Fitting a nanobody to a Rieske domain

A glutamate just behind the N terminus offers a binder both a negative charge and several places to form hydrogen bonds. It belongs to our target, a Rieske domain-containing protein from Hyphomicrobiales. Every structure and binding outcome here is computed, not measured.

Target: MSEQVPVCRSDELKEGAVRVCTIGDVEIGIIRHNGGCHAYKNVCPHQGGPVCEGVRMPQVEDVIDENGLFVCQKFNENDMHIVCPWHGYEFHIESGEHVIDPKVRLKKYDVVEREGQIYVAI

Starting nanobody: EVQLVESGGGLVQPGGSLTLSCAASGSTISGYLMAWYRQAPGKKRELVAGITSRGLPFYADSVKGRFTISRDNAKNSVYLQMNSLRAEDTAVYYCAVLPPRPYEENHWGQGTLVTVSS

Predicted structure:
């Protein structure tokens, strides 16, 4: 069965913040997003960059009028991405799937949050 | 019920080393996540290091590279090697068994005092 490894207190991980922990030889990033937590191996599947330490960005969407003409770009803050700092690969923050090719994904770990403490299930 | 007895604490100069031991009795610890916590006066008890049942260690940032946790399941024991000790490491150190199920409480030892002082 998986073991719940304590990482930090719930109040130490603010909305939008990342906590990187190391368990054995594996770095795992825990990201607070919309009140919940998502944990991913801190290794980009592209070339191994520290993906969880990258910026978070909303999905960019084009606004097209009824005549098919470009109007502007807008940001959909309900679809946040993790952007790997090495080569800019983007992954959906809630699923870990690459935004263009969902067959490419981050290694995800379950997170348990109870009694003011955050745990990662290994 | 498991009982945990810590030993190895004491007074040491900054930059010194100590090895803490945690001997378990009453139950085997081989299937459990084991951890060391510490509590300095006026502060909350904080995680120092832990080791999974499979032997995967993890550490608080403040001790990485200086402390090493290990387990010896045959001796039903857990160890904490503390190197390059600093004044801020002064605390009572507690060994713990972390339960696998929700709403179960950790099992704690009595603690061993580590004082890092000139």
């Amino acid at each position: 069965m998986s073991e719940q490894v304590p990482v930090c207190r719930s109040d130490e991980l603010k909305e939008g913040a990342v906590r990187v922990c190391t368990i054995g030889d594996v770095e795992i990033g825990i990201i607070r997003h919309n009140g919940g937590c998502h944990a991913y191996k801190n290794v980009c599947p592209h070339q191994g960059g520290p993906v969880c330490e990258g910026v978070r960005m909303p999905q960019v969407e084009d606004v097209i009028d009824e005549n098919g003409l470009f109007v502007c770009q807008k940001f959909n803050e309900n679809d946040m991405h993790i952007v790997c700092p090495w080569h800019g690969y983007e992954f959906h923050i809630e699923s870990g799937e690459h935004v263009i090719d969902p067959k490419v994904r981050l290694k995800k770990y379950d997170v348990v949050e109870r009694e003011g403490q955050i745990y990662v299930a290994i | 019920e498991v009982q945990l007895v810590e030993s190895g604490g004491g007074l040491v100069q900054p930059g010194g080393s100590l090895t803490l031991s945690c001997a378990a009795s009453g139950s085997t610890i081989s299937g459990y996540l084991m951890a060391w916590y510490r509590q300095a006066p006026g502060k909350k008890r904080e995680l120092v290091a832990g080791i999974t049942s499979r032997g995967l260690p993890f550490y608080a940032d403040s001790v990485k590279g200086r402390f090493t946790i290990s387990r010896d399941n045959a001796k039903n024991s857990v160890y904490l090697q503390m190197n390059s000790l600093r004044a801020e490491d002064t605390a009572v150190y507690y060994c713990a068994v972390l339960p696998p199920r929700p709403y179960e409480e950790n099992h704690w030892g009595q603690g061993t005092l580590v004082t890092v002082s000139s």

Numbering is sequential along each chain. At the start, the nanobody's CDR2 loop meets that glutamate, Glu3, and all three CDR loops reach the target strand at Val5 and Pro6. Each mutant makes replacements in the parent, the best nanobody so far.

1. Problem: In CDR2, Arg54 hydrogen-bonds to the backbone of target Ile122, and Leu56 rests on target Gly24. Does changing arginine 54 to leucine and leucine 56 to glutamine strengthen binding? Solution: No, predicted binding gets far weaker, and no reliable complex emerges. Polar glutamine may cover Gly24 poorly, though neither replacement is isolated.

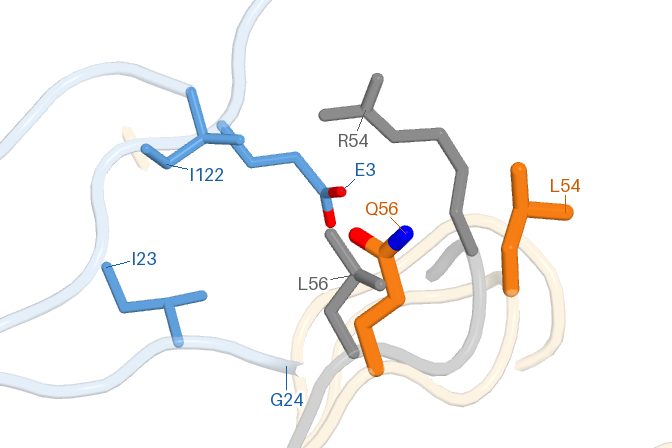
Leu54 and Gln56 overlaid on the parent's pose near Glu3, Gly24 and Ile122, with old side chains gray, new ones orange and target residues blue. These views use one predicted model apiece and draw its polar contacts as dashes; the text counts only contacts that most of the models share.

2. Problem: Tyr32 in CDR1 grazes target Glu3, while Ser53 in CDR2 hydrogen-bonds to it through both backbone and side chain. Is binding up, down or flat after tyrosine 32 to proline and serine 53 to alanine? Solution: Sharply down in the prediction, with no dependable pose. Alanine lacks the bonding hydroxyl, and proline may distort CDR1.

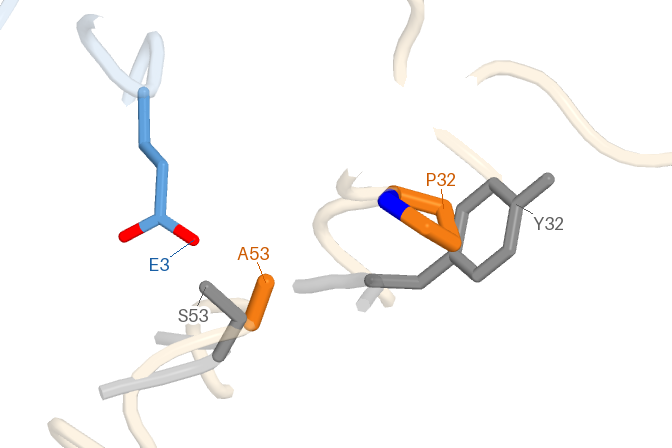
Replacements Pro32 and Ala53 beside target Glu3.

3. Problem: Leu33 in CDR1 sits against target Val5, Thr52 in CDR2 brushes Glu3 and Val5, and Leu56 covers Gly24. Do leucine 33 to phenylalanine, threonine 52 to valine and leucine 56 to valine make a better binder? Solution: No, a far worse one is predicted, its placement uncertain. The ring may fit the strand badly, or the shorter valine may miss Gly24.

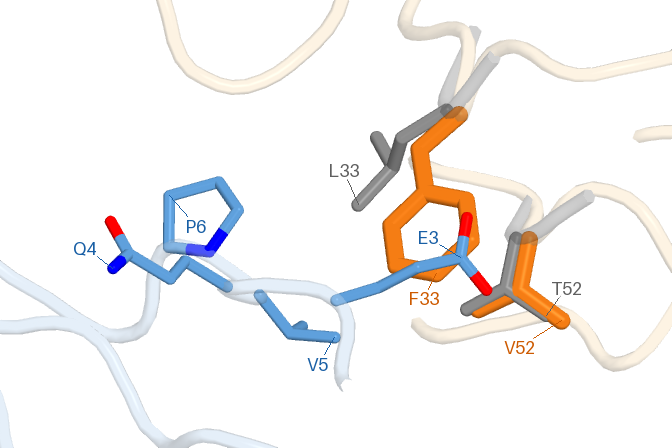
Phe33 and Val52 overlaid near target Glu3 through Pro6.

4. Problem: Thr52 skims the target, Phe58 in CDR2 nestles against target Val5, Pro6 and Ile23, and Tyr103 in CDR3 has no lasting contact. Is a mutant with threonine 52 to histidine, phenylalanine 58 to tryptophan and tyrosine 103 to lysine predicted to bind better? Solution: No, far worse, without a trustworthy pose. Two enlarged side chains may overcrowd this hydrophobic patch.

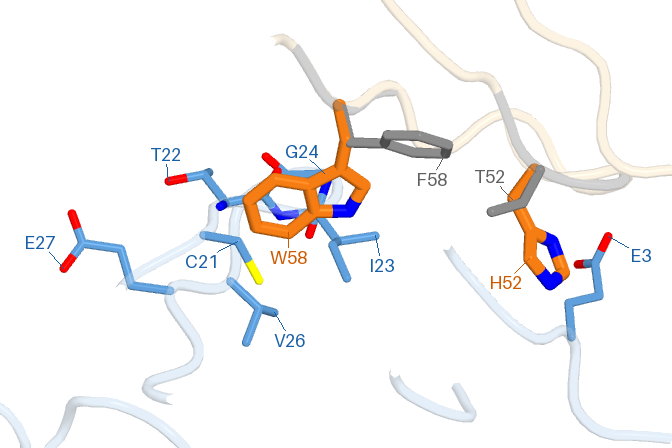
His52 and Trp58 overlaid near target Glu3, Ile23 and Gly24.

5. Problem: Tyr32 grazes target Glu3, Arg54 bonds to Ile122, and Pro57 in CDR2 pairs backbones with Gly24. Do tyrosine 32 to asparagine, arginine 54 to leucine and proline 57 to valine strengthen binding? Solution: No, predicted binding stays about the same, so the parent remains. Asn32 and Leu54 brush Glu3, and Val57 keeps the Gly24 bond, presumably because it needs only backbone atoms. A salt bridge from binder Lys44 to target Asp11 appears as one from binder Asp61 to target Arg19 disappears. Leu54 is tolerated here, which casts suspicion on Gln56 in the first mutant.

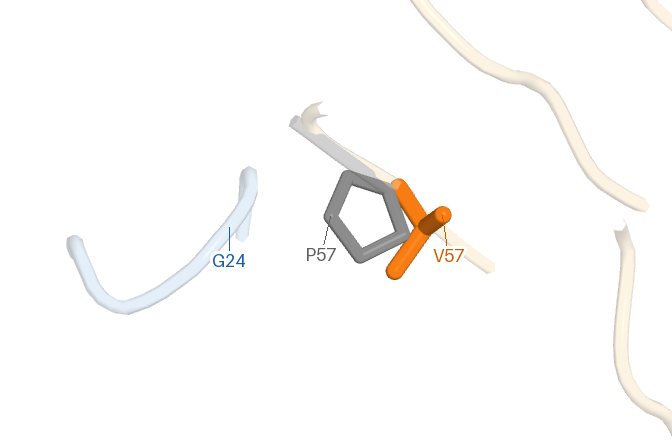
Replacement Val57 beside target Gly24.

6. Problem: Leu33 touches target Val5, Ser53 holds Glu3, and Pro99 in CDR3 has no regular partner. Is binding up, down or flat after leucine 33 to phenylalanine, serine 53 to lysine and proline 99 to isoleucine? Solution: Far down, as computed, with no settled arrangement. Lysine complements glutamate's charge but may be too long to replace serine's close hydrogen bond. Phe33 is also suspect.

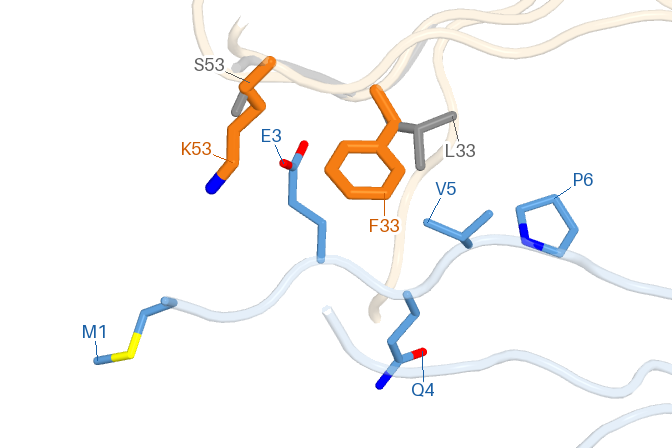
Phe33 and Lys53 overlaid near target Glu3, Val5 and Pro6.

7. Problem: Leu33 meets target Val5, Pro57 bonds to Gly24, and Arg101 in CDR3 holds nothing steadily. Do leucine 33 to serine, proline 57 to leucine and arginine 101 to glycine make a better binder? Solution: No, a much worse one is expected, and it cannot be placed reliably. Small, polar serine plausibly leaves Val5 uncovered, though the other replacements may contribute.

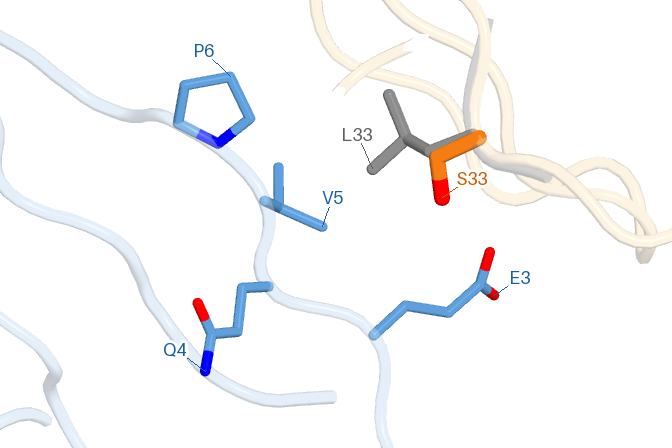
Ser33 overlaid near target Glu3 through Pro6.

8. Problem: Ser53 bonds to target Glu3, while in CDR3 Leu98 leans on target Pro6 and Pro102 just reaches Arg114. Is a mutant with serine 53 to lysine, leucine 98 to methionine and proline 102 to phenylalanine predicted to bind better? Solution: No, far worse, with its contacts unresolved. Losing the serine again accompanies a steep fall, suggesting that its hydroxyl matters.

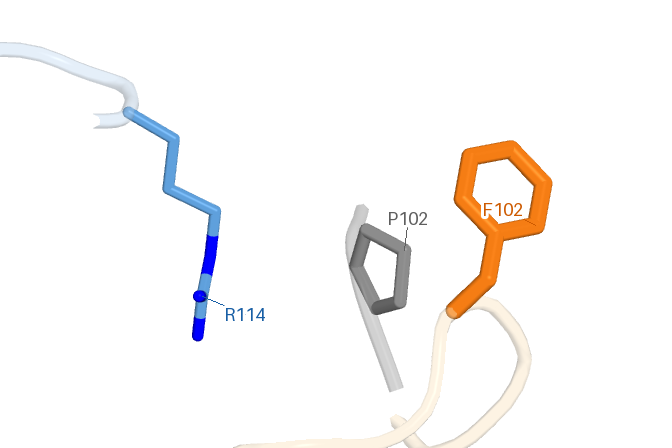
Phe102 overlaid near target Arg114.

9. Problem: Arg54 bonds to target Ile122, while Arg101 and Asn106 in CDR3 lack steady partners. Do arginine 54 to lysine, arginine 101 to glycine and asparagine 106 to aspartate strengthen binding? Solution: Yes, predicted binding strengthens, and this mutant becomes the parent. Lys54 only grazes target Glu3, Gly101 and Asp106 make no lasting contact, and binder Asp61 loses its bridge to target Arg19. The contacts do not explain the gain.

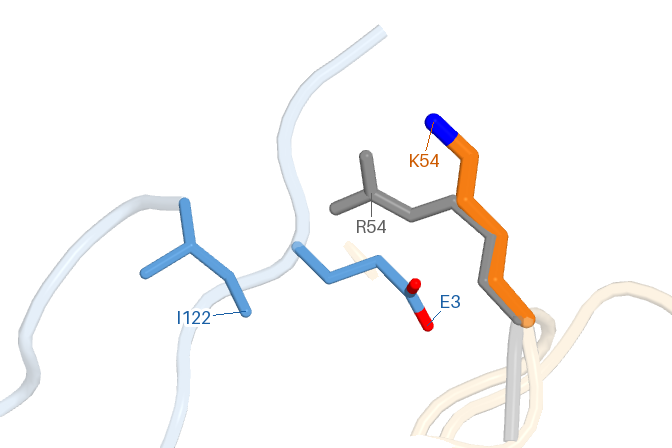
Replacement Lys54 with target Glu3 and Ile122.

10. Problem: Met34 in CDR1 has no stable target contact, and Pro57 pairs with target Gly24. Is binding up, down or flat after methionine 34 to valine and proline 57 to asparagine? Solution: Up, by prediction, and both replacements carry forward. Asn57 keeps the backbone bond. Binder Leu33 adds a backbone hydrogen bond to target Glu3 and contact with Pro6, and binder Lys44 settles against target Arg9. Either replacement may subtly reseat the loops.

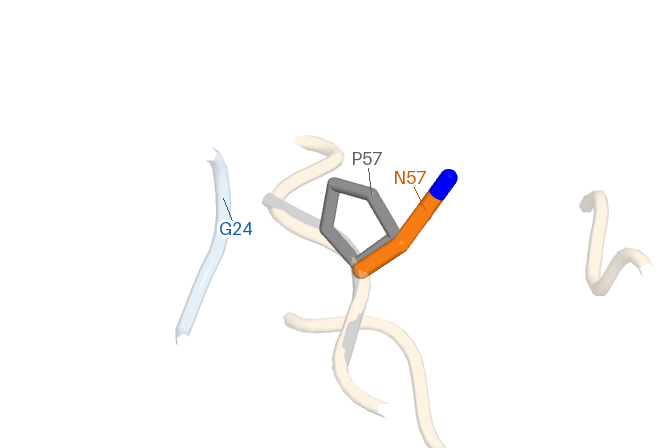
Replacement Asn57 beside target Gly24.

11. Problem: Thr52 lightly touches target Glu3 and Val5, and Phe58 covers Val5, Pro6 and Ile23. Do threonine 52 to histidine and phenylalanine 58 to tryptophan make this parent a better binder? Solution: No, the prediction is far worse, with no convincing complex. The pair does harm even without the fourth mutant's Lys103, consistent with crowding by one or both rings.

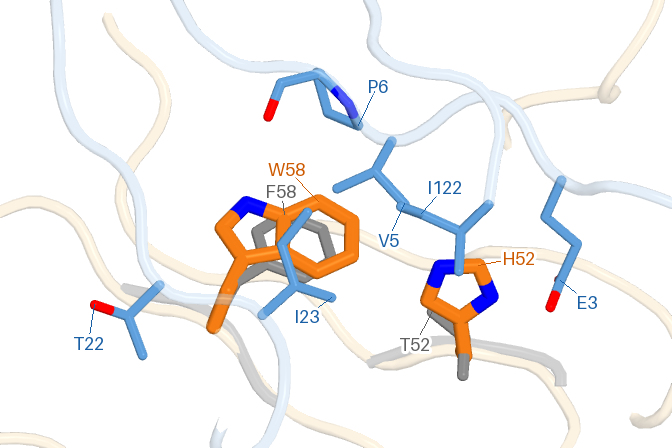
His52 and Trp58 overlaid near target Glu3, Val5, Pro6 and Ile23.

12. Problem: Val34 has no steady partner, Asn57 bonds to target Gly24, and Phe58 occupies the hydrophobic patch. Is a mutant with valine 34 to methionine, asparagine 57 to proline and phenylalanine 58 to lysine predicted to bind better? Solution: No, far worse, and no clear pose survives. The two reversions restore the ninth mutant, which does dock, so Lys58 is the likely cause. It puts a charge where a ring covered nonpolar surface.

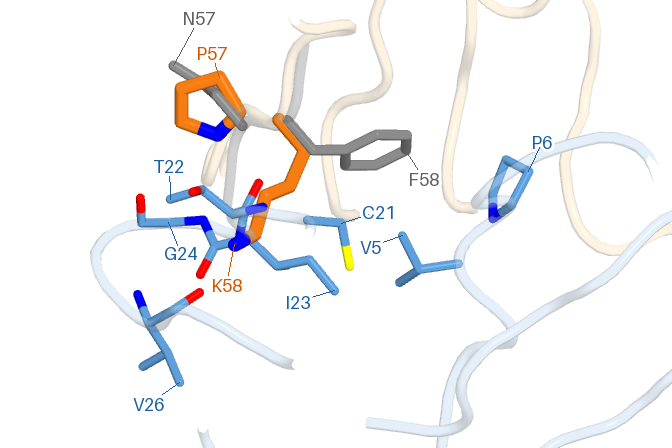
Pro57 and Lys58 overlaid near target Val5, Pro6, Ile23 and Gly24.

13. Problem: Ser53 holds target Glu3, Leu98 rests on Pro6, and Asp106 now skims Arg114 and Tyr119. Do serine 53 to asparagine, leucine 98 to isoleucine and aspartate 106 to alanine strengthen binding? Solution: No, modelled binding gets far weaker. Asn53 keeps the backbone bond to Glu3 but loses the side-chain one, and binder Leu33 loses its Glu3 bond too. Ile98 only brushes target Gln4, Arg114 and Tyr119, while Ala106 disengages. New packing by binder Leu47 and Thr52 apparently cannot repay the lost polar contacts.

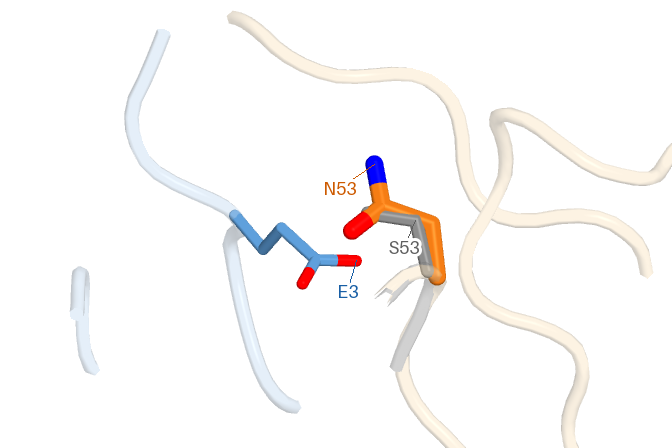
Replacement Asn53 beside target Glu3.

14. Problem: Asn57 pairs with target Gly24, and Leu98 contacts Pro6. Is binding up, down or flat after asparagine 57 to threonine and leucine 98 to isoleucine? Solution: Predicted binding goes up, giving a new parent. Thr57 retains the bond, and Ile98 fits against target Gln4, Pro6 and Tyr119. Binder Gly101 gains a backbone bond to Gln4 and Pro102 meets target Val112, although Glu105 nears the like charge of target Glu115. Isoleucine's branching may help seat CDR3, but the previous mutant suggests this depends on the accompanying residues.

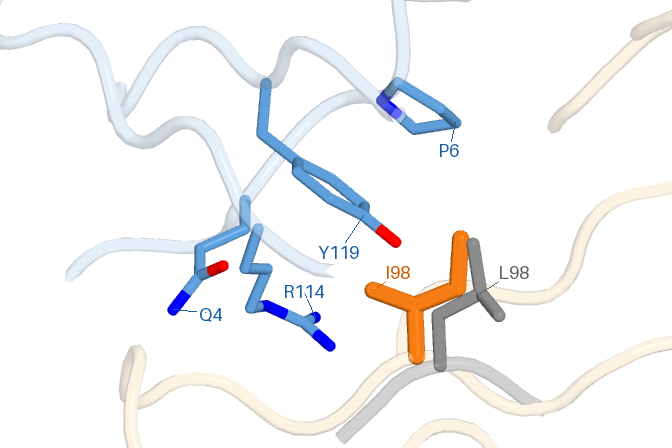
Replacement Ile98 among target Gln4, Pro6, Arg114 and Tyr119.

15. Problem: Gly31 in CDR1 grazes target Glu3, and Phe58 lies on Val5, Pro6 and Ile23. Do glycine 31 to tyrosine and phenylalanine 58 to tyrosine make a better binder? Solution: No, a far worse one is predicted. Tyr31 still only grazes Glu3, but Tyr58 leaves the patch, bonding to the backbone of target Val7 and touching Cys21. Its hydroxyl probably needs a polar partner and draws the ring away.

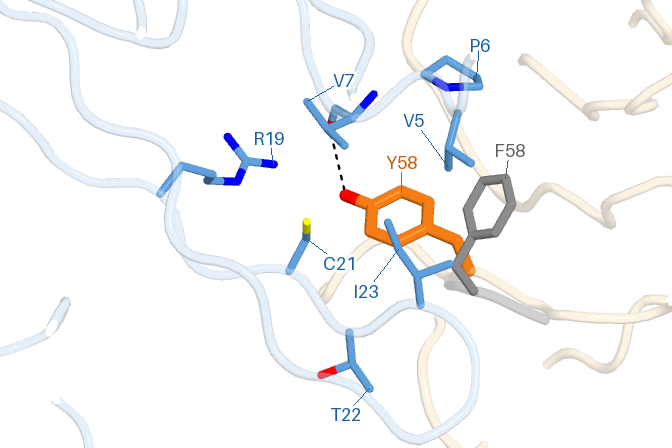
Replacement Tyr58 with target Val5, Pro6, Val7, Cys21 and Ile23.

16. Problem: Leu33 bonds to target Glu3 and covers Val5 and Pro6. In CDR3, Pro100 touches target Met1 and bonds to Gln4, while Glu105 lies near target Glu115. Is a mutant with leucine 33 to tyrosine, proline 100 to isoleucine and glutamate 105 to arginine predicted to bind better? Solution: No, far worse. Tyr33 and Ile100 preserve their predecessors' contacts, and Arg105 forms a salt bridge with Glu115, yet binder Phe58 loses its whole patch. Bulky Tyr33, sharing Val5 and Pro6, may displace it.

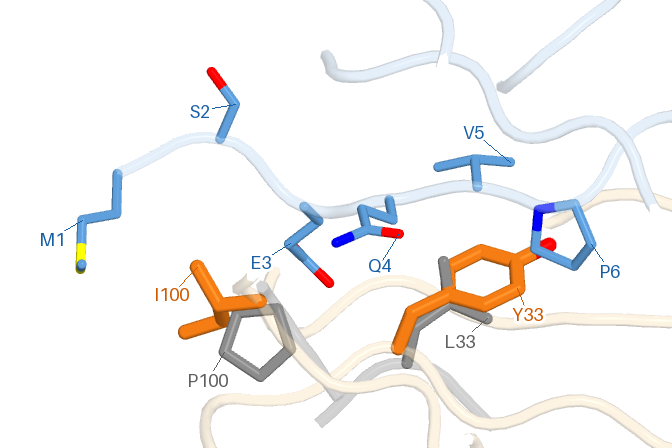
Replacements Tyr33 and Ile100 along target Met1 through Pro6.

The best design is the fourteenth mutant, carrying Val34, Lys54, Thr57, Ile98, Gly101 and Asp106. It is predicted to bind far better than the start, with moderate confidence in its interface.

Final nanobody: EVQLVESGGGLVQPGGSLTLSCAASGSTISGYLVAWYRQAPGKKRELVAGITSKGLTFYADSVKGRFTISRDNAKNSVYLQMNSLRAEDTAVYYCAVIPPGPYEEDHWGQGTLVTVSS

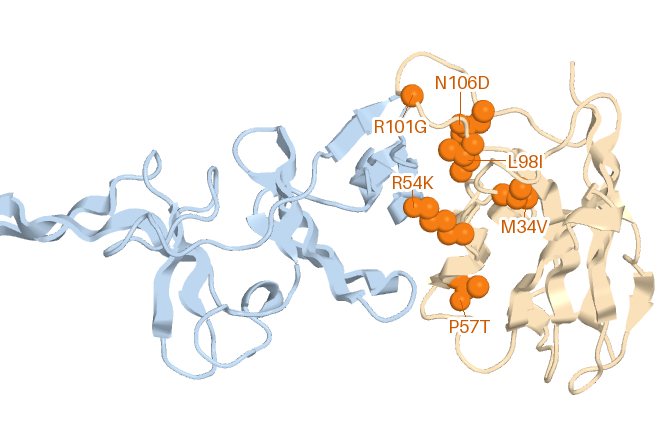
The final complex, target pale blue and binder pale orange, with side chains changed from the start as orange spheres.

What does this target want? The predictions favor a closely fitted nonpolar center: binder Phe58 on target Val5, Pro6 and Ile23, with Leu33 and Ile98 sharing Pro6 and Leu56 over Gly24. Target Glu3 is best served by the binder's small Ser53 and the backbone of Leu33. Binder position 57 bonds through its backbone and accepts several side chains. At the rim, CDR3 backbone bonds hold target Gln4 and Arg114, acidic Asp106 engages target Arg114 and Tyr119, and basic Lys44 pairs with target Asp11.

The predictions disfavor mutants with a larger or more polar residue at binder position 58, an aromatic ring or serine at 33, or a replacement for Ser53 or Leu56, although these changes come bundled with others. A new salt bridge at the rim is not expected to make up for dislodging Phe58.